Target, protein BUD31 homolog: MPRIRTARTRVPDGFDVLEETLEELNQRMRDAETESHDGKRKNEALWPIFRITHERSRYIFDMWQDRKISREVYDFCLREKHADAALIAKWKKQGYERLCCLQCIQTRDHNFGTTCICRVPKESLPEDRTVECTHCGCRGCSN

Starting binder, a 65-residue minibinder: DDDDFEELYRQLLYYFRALFSFIIMEARRELRRAGRRDYRRIERDFSNRMKRAYRSFLRFLRRLQ

Here is the predicted structure of the unmutated complex.
């Protein structure tokens, strides 16, 4: 049975500012964990986990940028996986400030080269083309 | 087609990695807040969630085939 280590991991002062919102997001994740997938397209069944992970990470990153949490609290959130550190690192790069998930920028055989259609600027798409991310359902996340 | 299968399989791997990470994070958080008399219950609940998530992964994997 796998063990979970908590020794020497203490909650920094100021973390409580995040608790109500994180609990709401975590409850949505728990609900998605047990939700029925009957009647959904295969990729749609996966969307909530990606979407909620994005929302949780964005909340923490925005709180840090708005100076509402200390560096210690922010670093704790990254270490304890309250936020996706790799995704946040991409948000700091020009052109990726709104990236919906890391899967969208993986180099694979996609119809539009090396990225998901949600990364293609709307002005570069055929008129009336519907943008829908295969990973989370977003309608576009390019800048 | 084969491109759709590979894409969905990759999504599935990433999905379950994110889900497993979430379950681990929650269990670690509960253990930090708990007294020792609750440790066995928390570890049991964690194990059950991981098993359920793994069974869900296997179900999704079978649907891809």
């Amino acid at each position: 049975m796998p063990r979970i280590r908590t020794a020497r991991t203490r909650v920094p002062d100021g973390f409580d500012v995040l608790e109500e919102t994180l609990e709401e997001l975590n409850q949505r994740m728990r609900d998605a964990e047990t939700e029925s997938h009957d009647g959904k397209r295969k990729n749609e069944a996966l969307w909530p986990i990606f979407r909620i992970t994005h929302e949780r990470s964005r909340y923490i990153f925005d709180m840090w940028q708005d100076r509402k949490i200390s560096r210690e609290v922010y670093d704790f959130c990254l270490r304890e996986k309250h936020a996706d550190a790799a995704l946040i690192a991409k948000w700091k790069k020009q052109g990726y400030e709104r990236l919906c998930c890391l899967q969208c920028i993986q180099t694979r055989d996609h119809n539009f080269g090396t990225t998901c259609i949600c990364r293609v600027p709307k002005e570069s798409l055929p008129e009336d083309r519907t943008v829908e991310c295969t990973h989370c359902g977003c309608r576009g996340c390019s800048n | 087609d084969d491109d759709d299968f590979e894409e969905l399989y990759r999504q599935l791997l990433y999905y379950f990695r994110a889900l497993f990470s979430f379950i681990i994070m929650e269990a670690r958080r509960e253990l930090r807040r708990a007294g020792r008399r609750d440790y066995r219950r928390i570890e049991r609940d964690f194990s059950n969630r991981m098993k359920r998530a793994y069974r869900s992964f296997l179900r999704f994997l079978r649907r891809l085939q």

The binder has two helices. The first lies along a helical face of the target that includes Arg30, Glu33, Leu46 and Phe50, while the second adds contacts near the target's N-terminal tail and Lys42. All structures and effects on binding here come from computation, with nothing tested at the bench. Each mutant is built on and compared with the working design, the best so far. Residues are the binder's unless marked as the target's.

## Mutant 1

Arg10Glu/Tyr14Gln/Ala18Leu/Tyr39Arg alters the starting design. Arg10 sits near the like-charged target Arg108, Tyr14 rests on target Phe50 and Gln103, Ala18 grazes target Ile49 and Thr53, and Tyr39 has no lasting contact.

The mutant is predicted to bind more tightly and becomes the working design. Glu10 forms a salt bridge with target Arg108, Gln14 keeps the tyrosine's partners, and Leu18 packs against target Ile49, Phe50 and Thr53. Relieved repulsion and a better-filled hydrophobic patch may both contribute.

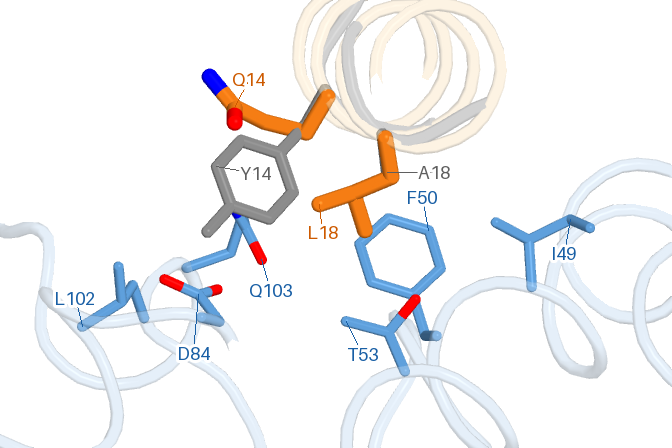
Tyr14Gln/Ala18Leu near target Ile49, Phe50, Thr53 and Gln103, with old side chains gray, new ones orange and target residues blue. These views use one predicted model apiece and draw its polar contacts as dashes; some don't hold up in repeat predictions, and the text doesn't count them.

## Mutant 2

Leu8Tyr/Leu19Phe/Ile23Tyr introduces three aromatics. Leu8 lies against target Lys42 and Asn43, and the other two against target Glu33.

A large predicted loss follows. The rings make extra contacts, but the binder shifts, and Glu7 and Gln11 each lose a hydrogen bond. The added bulk may unseat the helix.

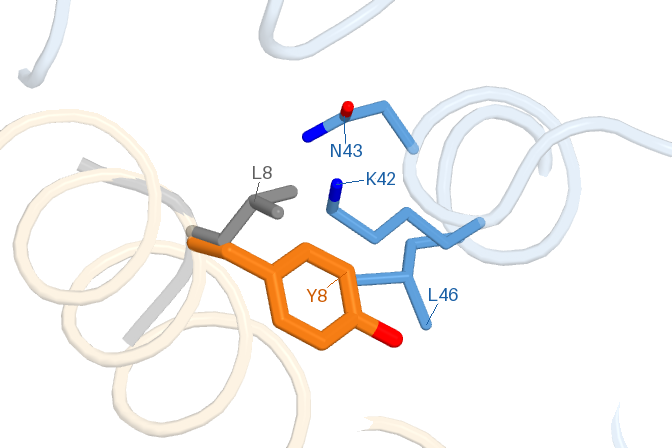
Leu8Tyr beside target Lys42, Asn43 and Leu46.

## Mutant 3

In Leu8Glu/Leu12Met/Arg32Lys, the outgoing leucines touch target Lys42, Asn43 and Leu46, and Arg32 pairs with target Glu80.

Predicted binding is essentially unchanged, so the working design stays. Glu8 pairs with target Lys42 and Lys32 preserves the bridge to target Glu80, perhaps offsetting Met12's looser packing.

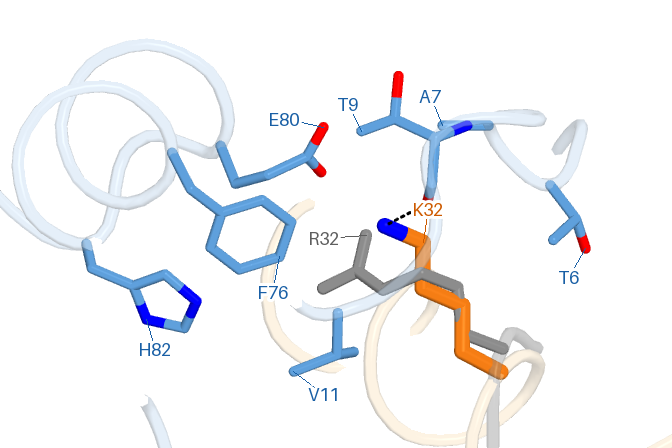
Arg32Lys near target Ala7, Thr9 and Glu80.

## Mutant 4

Glu7Ala/Gln11Met/Arg28Gly/Arg49Tyr replaces four polar residues. Glu7 hydrogen-bonds to target Thr134, and Gln11 to the backbone of target Asn43, Thr134 and His135. Arg28 and Arg49 pair with target Glu80 and Glu33, respectively.

This is a far poorer predicted binder, with no reliable placement on the target. Removing so many polar anchors probably explains it, and glycine may also weaken the helix.

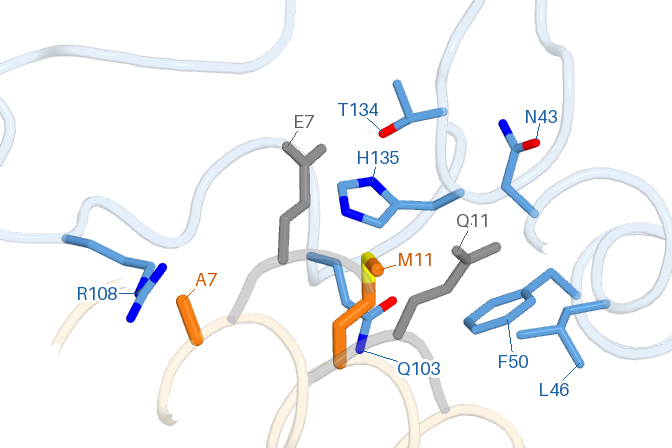
Gln11Met/Glu7Ala overlaid on the working design's pose, near target Asn43, Thr134 and His135.

## Mutant 5

Next comes Arg28Thr/Arg36Tyr/Arg49Lys/Leu64Glu. Besides the two arginine salt bridges, this involves Arg28's packing on target Ile4 and Ala7 and Leu64's light touch on target Lys42. Arg36 has no regular partner.

The mutant ranks worse. Glu64 gains a bridge to target Lys42, but Thr28 and Lys49 lose theirs, suggesting that arginine's reach matters at one or both positions.

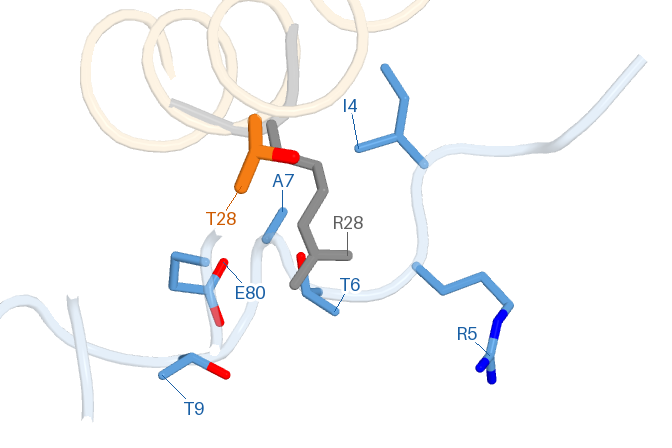
Arg28Thr near target Ile4, Ala7 and Glu80.

## Mutant 6

Leu12Met/Ile24Val/Glu26Arg alters contacts with target Leu46, Ile4 (only grazed) and Arg30, respectively, the last a salt bridge.

These changes are predicted to impair binding severely, leaving no dependable pose. Met12 is tolerated in mutant 3, so the likeliest cause is the positive charge now facing target Arg30.

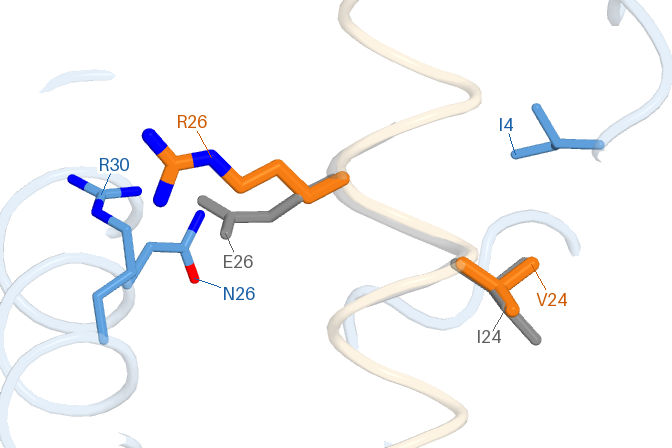
Glu26Arg/Ile24Val overlaid on the working design's pose, near target Ile4, Asn26 and Arg30.

## Mutant 7

Leu18Phe/Leu19Asn/Met25Ser changes the middle of the first helix. Leu18 fills the patch around target Phe50, Leu19 meets target Glu33, and Met25 leans on target Lys81 and His82.

The predicted loss is large, and the binder's position becomes uncertain. Two small polar replacements give up hydrophobic surface, and Phe18 may fit poorly, but their effects cannot be separated.

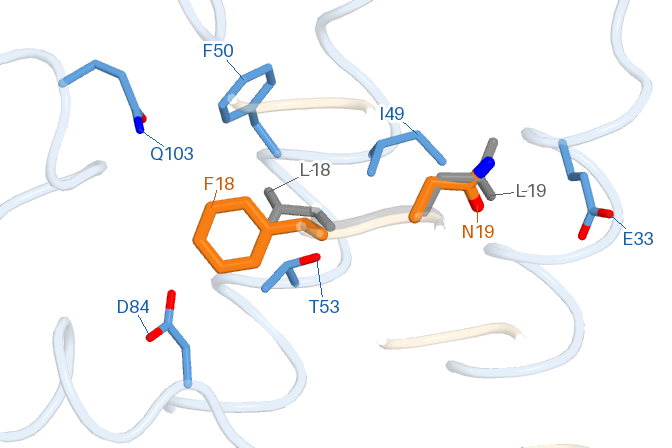
Leu18Phe/Leu19Asn overlaid on the working design's pose, near target Glu33, Ile49, Phe50 and Thr53.

## Mutant 8

Glu10Arg/Gln14Tyr/Leu18Ala/Leu64Ile restores three starting residues, at positions facing target Arg108 and the Phe50 patch. Leu64 only brushes target Lys42.

The mutant is predicted to bind more weakly. Arg10 finds target Asp109 but again lies near target Arg108, and Ala18 scarcely reaches the patch. This suggests that mutant 1 owes its gain to positions 10, 14 and 18 as a group, rather than to Arg39.

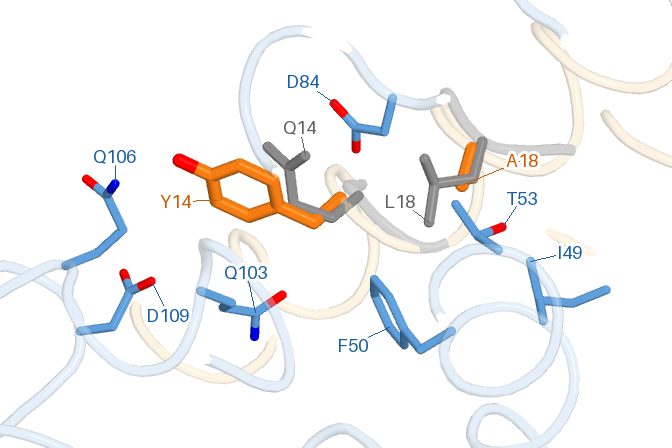
Gln14Tyr/Leu18Ala near target Ile49, Phe50, Thr53 and Gln103.

## Mutant 9

Phe22Gln/Arg36Glu/Arg39Leu/Phe60Gln exchanges two arginines without lasting contacts and two rings. Phe22 covers target Asn26, Met29 and Arg30, and Phe60 covers target His37, Ala45 and Leu46.

The result is a poorer predicted binder. Gln22 hydrogen-bonds to target Asn26 and Arg56, while Gln60 makes only glancing contact. The new bonds apparently cannot repay the lost aromatic packing.

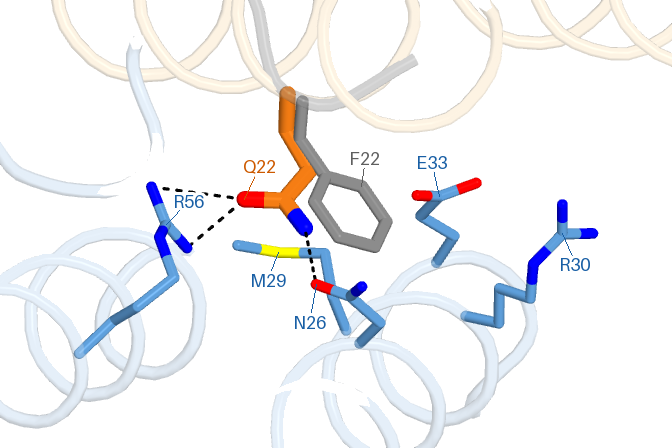
Phe22Gln among target Asn26, Met29, Arg30 and Arg56.

## Mutant 10

Asp3Asn/Glu7Ala/Glu26Leu/Arg49Leu neutralizes four charges. Asp3 skims target Arg108, Glu7 bonds to target Thr134, and Glu26 and Arg49 pair with target Arg30 and Glu33.

It ranks far worse, with no trustworthy pose. Leucine cannot form salt bridges, so the neighboring target charges probably go unmatched.

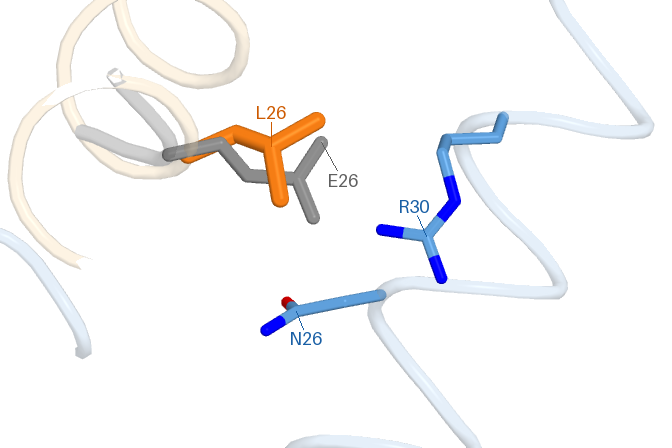
Glu26Leu beside target Asn26 and Arg30.

## Mutant 11

With Tyr15Gln/Lys51Phe/Arg63Gln, the departing tyrosine sits on target Leu46, Ile49 and Phe50. Lys51 touches target Met1, and Arg63 makes a backbone hydrogen bond with target Lys42.

Binding is predicted to be much weaker. Gln15 misses target Ile49, Phe51 finds no partner, and Gln63 keeps only packing. Glu7 and Glu10 also lose bonds, so the tyrosine may help seat this end of the helix.

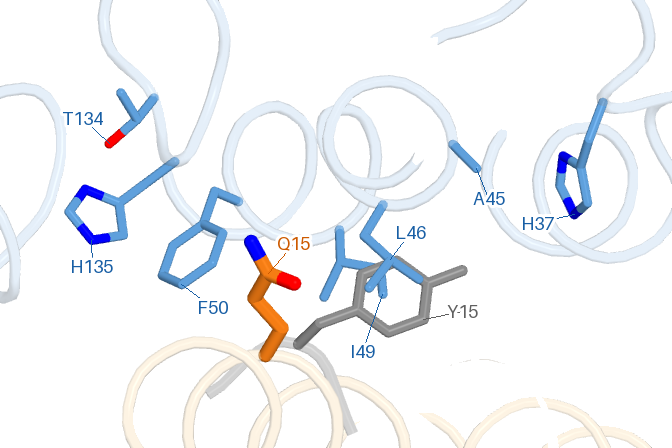
Tyr15Gln against target Leu46, Ile49 and Phe50.

## Mutant 12

Glu6Ala/Ala27Asp/Arg49Lys involves a faint contact with target Arg108, Ala27's packing on target Ile4, and the bridge to target Glu33.

The mutant ranks much worse. Asp27 pairs with target Arg5, but the binder moves and Phe46 leaves target Ile4, which probably suits nonpolar neighbors better. Lys49 again fails to hold target Glu33.

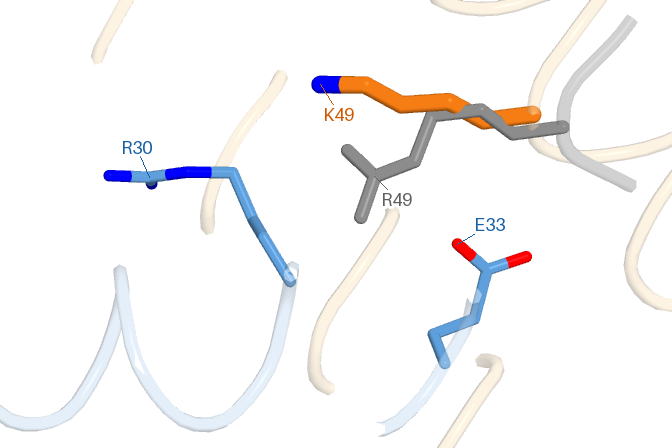
Arg49Lys near target Arg30 and Glu33.

## Mutant 13

In Leu31Phe/Ser47Asn/Arg52Glu, Leu31 lies on target Ile4, while Ser47 and Arg52 only skim target Met1 and Glu33.

Predicted binding holds steady, and the changes are not kept. Phe31 touches target Ile4 and Arg5, and the other two have no lasting contact. The tail seems able to accommodate a larger hydrophobic group here.

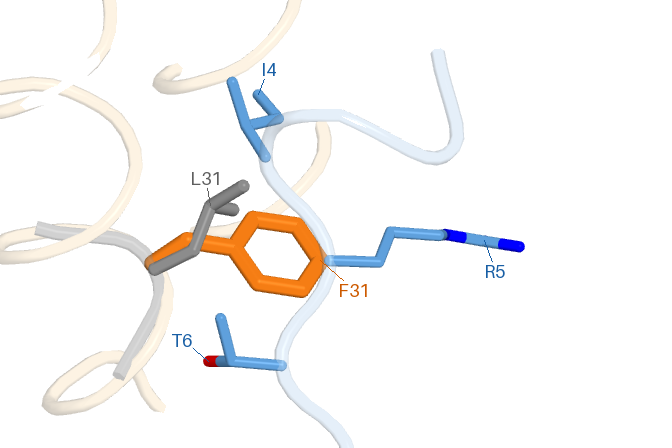
Leu31Phe beside target Ile4, Arg5 and Thr6.

## Mutant 14

Phe22Thr/Ile23Val/Glu43Arg/Phe46Met spans both helices. Phe22 covers the area around target Met29, Ile23 meets target Glu33, Phe46 rests on target Ile4, and Glu43 grazes it.

A steep predicted loss results. Thr22 bonds to target Arg56 but packs only against target Met29, Val23 falls short, and Met46 loses the tail. Thinner packing at several sites is the likely cause.

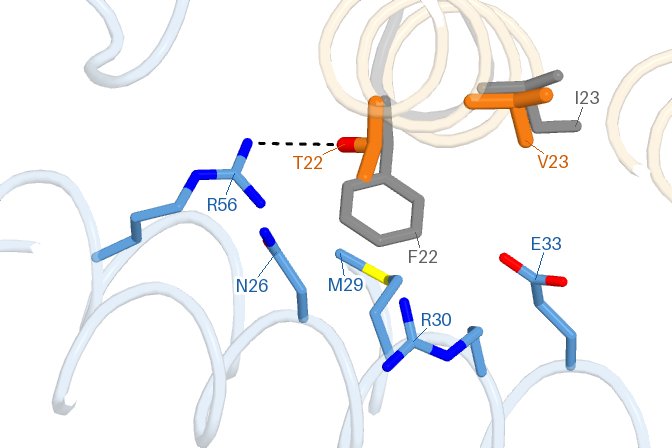
Phe22Thr/Ile23Val near target Met29, Arg30, Glu33 and Arg56.

## Mutant 15

Glu7Asp/Gln11Arg/Arg63His replaces residues that hydrogen-bond to target Asn43, Thr134, His135 and Lys42.

The changes are predicted to impair binding. Asp7 and His63 lose contact, and Arg11 keeps only target Thr134 and His135. Aspartate is probably too short, and arginine cannot both donate and accept hydrogen bonds as glutamine's amide does.

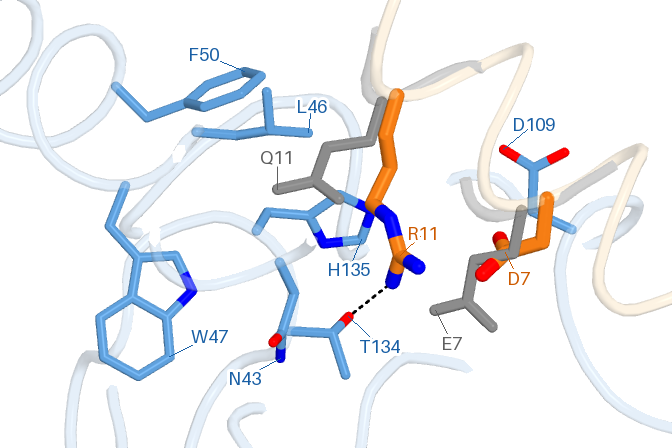
Gln11Arg/Glu7Asp near target Asn43, Thr134 and His135.

## Mutant 16

Gln14Phe/Leu18Ser/Leu64Gln changes two residues flanking target Phe50 and one that brushes target Lys42.

This mutant is predicted to bind far more weakly. Phe14 additionally reaches target Leu102 and Gln106, but Ser18 hardly meets the patch and Gln11 loses target Asn43. As in mutant 8, a ring at 14 does not appear to compensate for a small residue at 18.

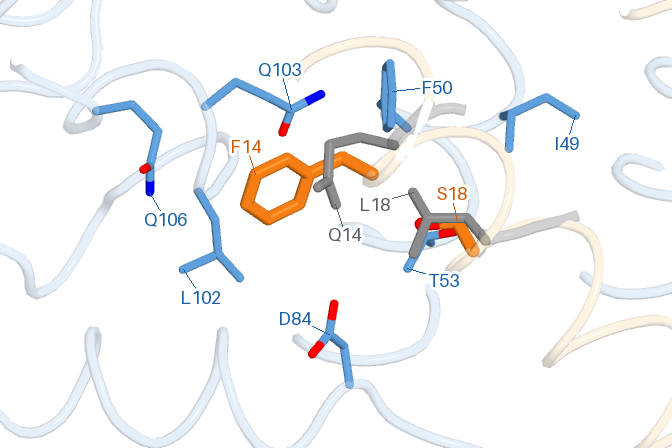
Gln14Phe/Leu18Ser near target Ile49, Phe50, Leu102 and Gln106.

## Mutant 17

Asp3Glu/Leu8Gly/Leu18Arg/Leu31Ile changes a residue grazing target Arg108 and three leucines, which lie on target Lys42 and Asn43, the Phe50 patch, and Ile4, respectively.

There is no clear predicted gain or loss, and the working design stands. Gly8 loses contact, Ile31 keeps target Ile4, and Glu7 and Glu10 lose bonds. Arg18 packs against target Phe50 and pairs with target Asp84, so its long stem and charged tip may together substitute for leucine.

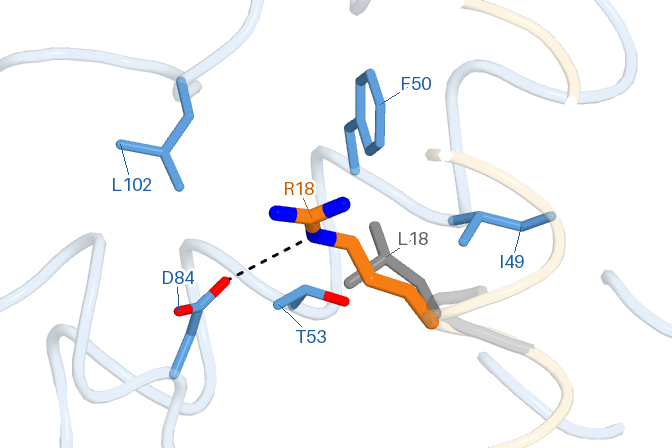
Leu18Arg near target Phe50 and Asp84.

## Mutant 18

In Phe20Ser/Ser21Asp/Arg52Ser, Phe20 has no lasting target contact, while Ser21 and Arg52 lightly touch target Lys81 and Glu33.

The mutant is a better predicted binder and becomes the working design. Asp21 settles against target Lys81, and neither new serine holds a contact. Elsewhere, Arg17 pairs with target Asp84 and Arg28 bonds to the backbone of target Arg5. An acid beside lysine plausibly helps, though no salt bridge is seen there and the contacts only partly explain the gain.

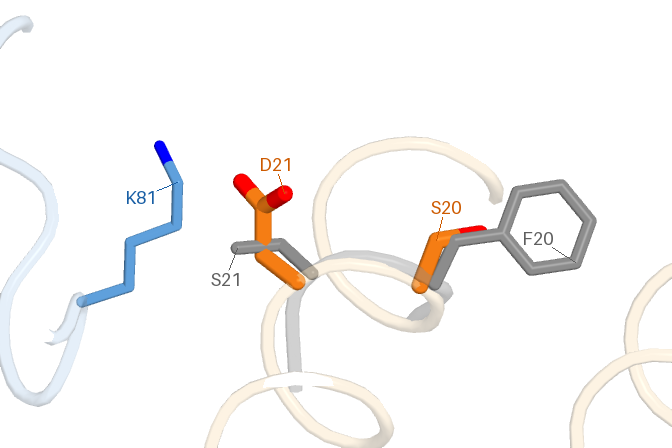
Ser21Asp/Phe20Ser near target Lys81.

## The resulting design

Mutant 18 is the best overall, carrying Arg10Glu/Tyr14Gln/Ala18Leu/Phe20Ser/Ser21Asp/Tyr39Arg/Arg52Ser. It is predicted to bind far more tightly than the start, with a confidently modelled interface.

Final sequence: DDDDFEELYEQLLQYFRLLSDFIIMEARRELRRAGRRDRRRIERDFSNRMKSAYRSFLRFLRRLQ

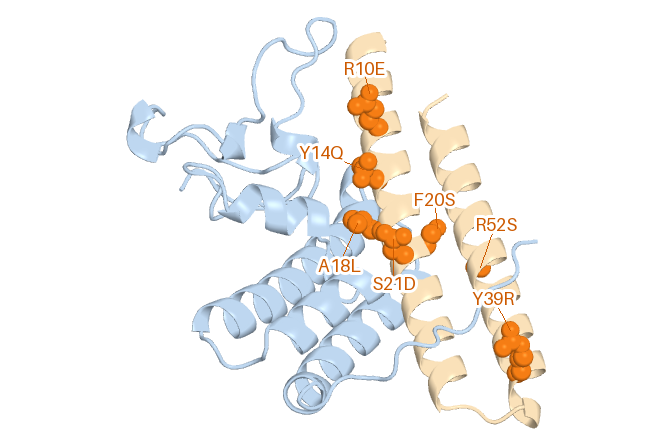
The final complex, with the target pale blue, the binder pale orange and side chains that differ from the start as orange spheres.

Because changes come in groups, preferences at single positions are inferences. The predictions favor a hydrophobic center: Tyr15 and a long side chain such as Leu18 around target Phe50, with Phe22 over target Met29 and Phe60 by target Leu46. Target Ile4 suits nonpolar partners, namely Ala27, Phe46 and a sizable residue at 31.

Around this center, they favor Glu7 and Gln11 for hydrogen bonds to target Thr134 and His135, and acids at 10, 21 and 26 facing target Arg108, Lys81 and Arg30. Arg28 and a basic residue at 32 match target Glu80, and Arg49 holds target Glu33 where lysine does not.

The predictions argue against like charges face to face, small residues at 18, polar replacements for the central aromatics, and adding rings at 8, 19 and 23 together. A new contact rarely appears to be worth losing an established anchor.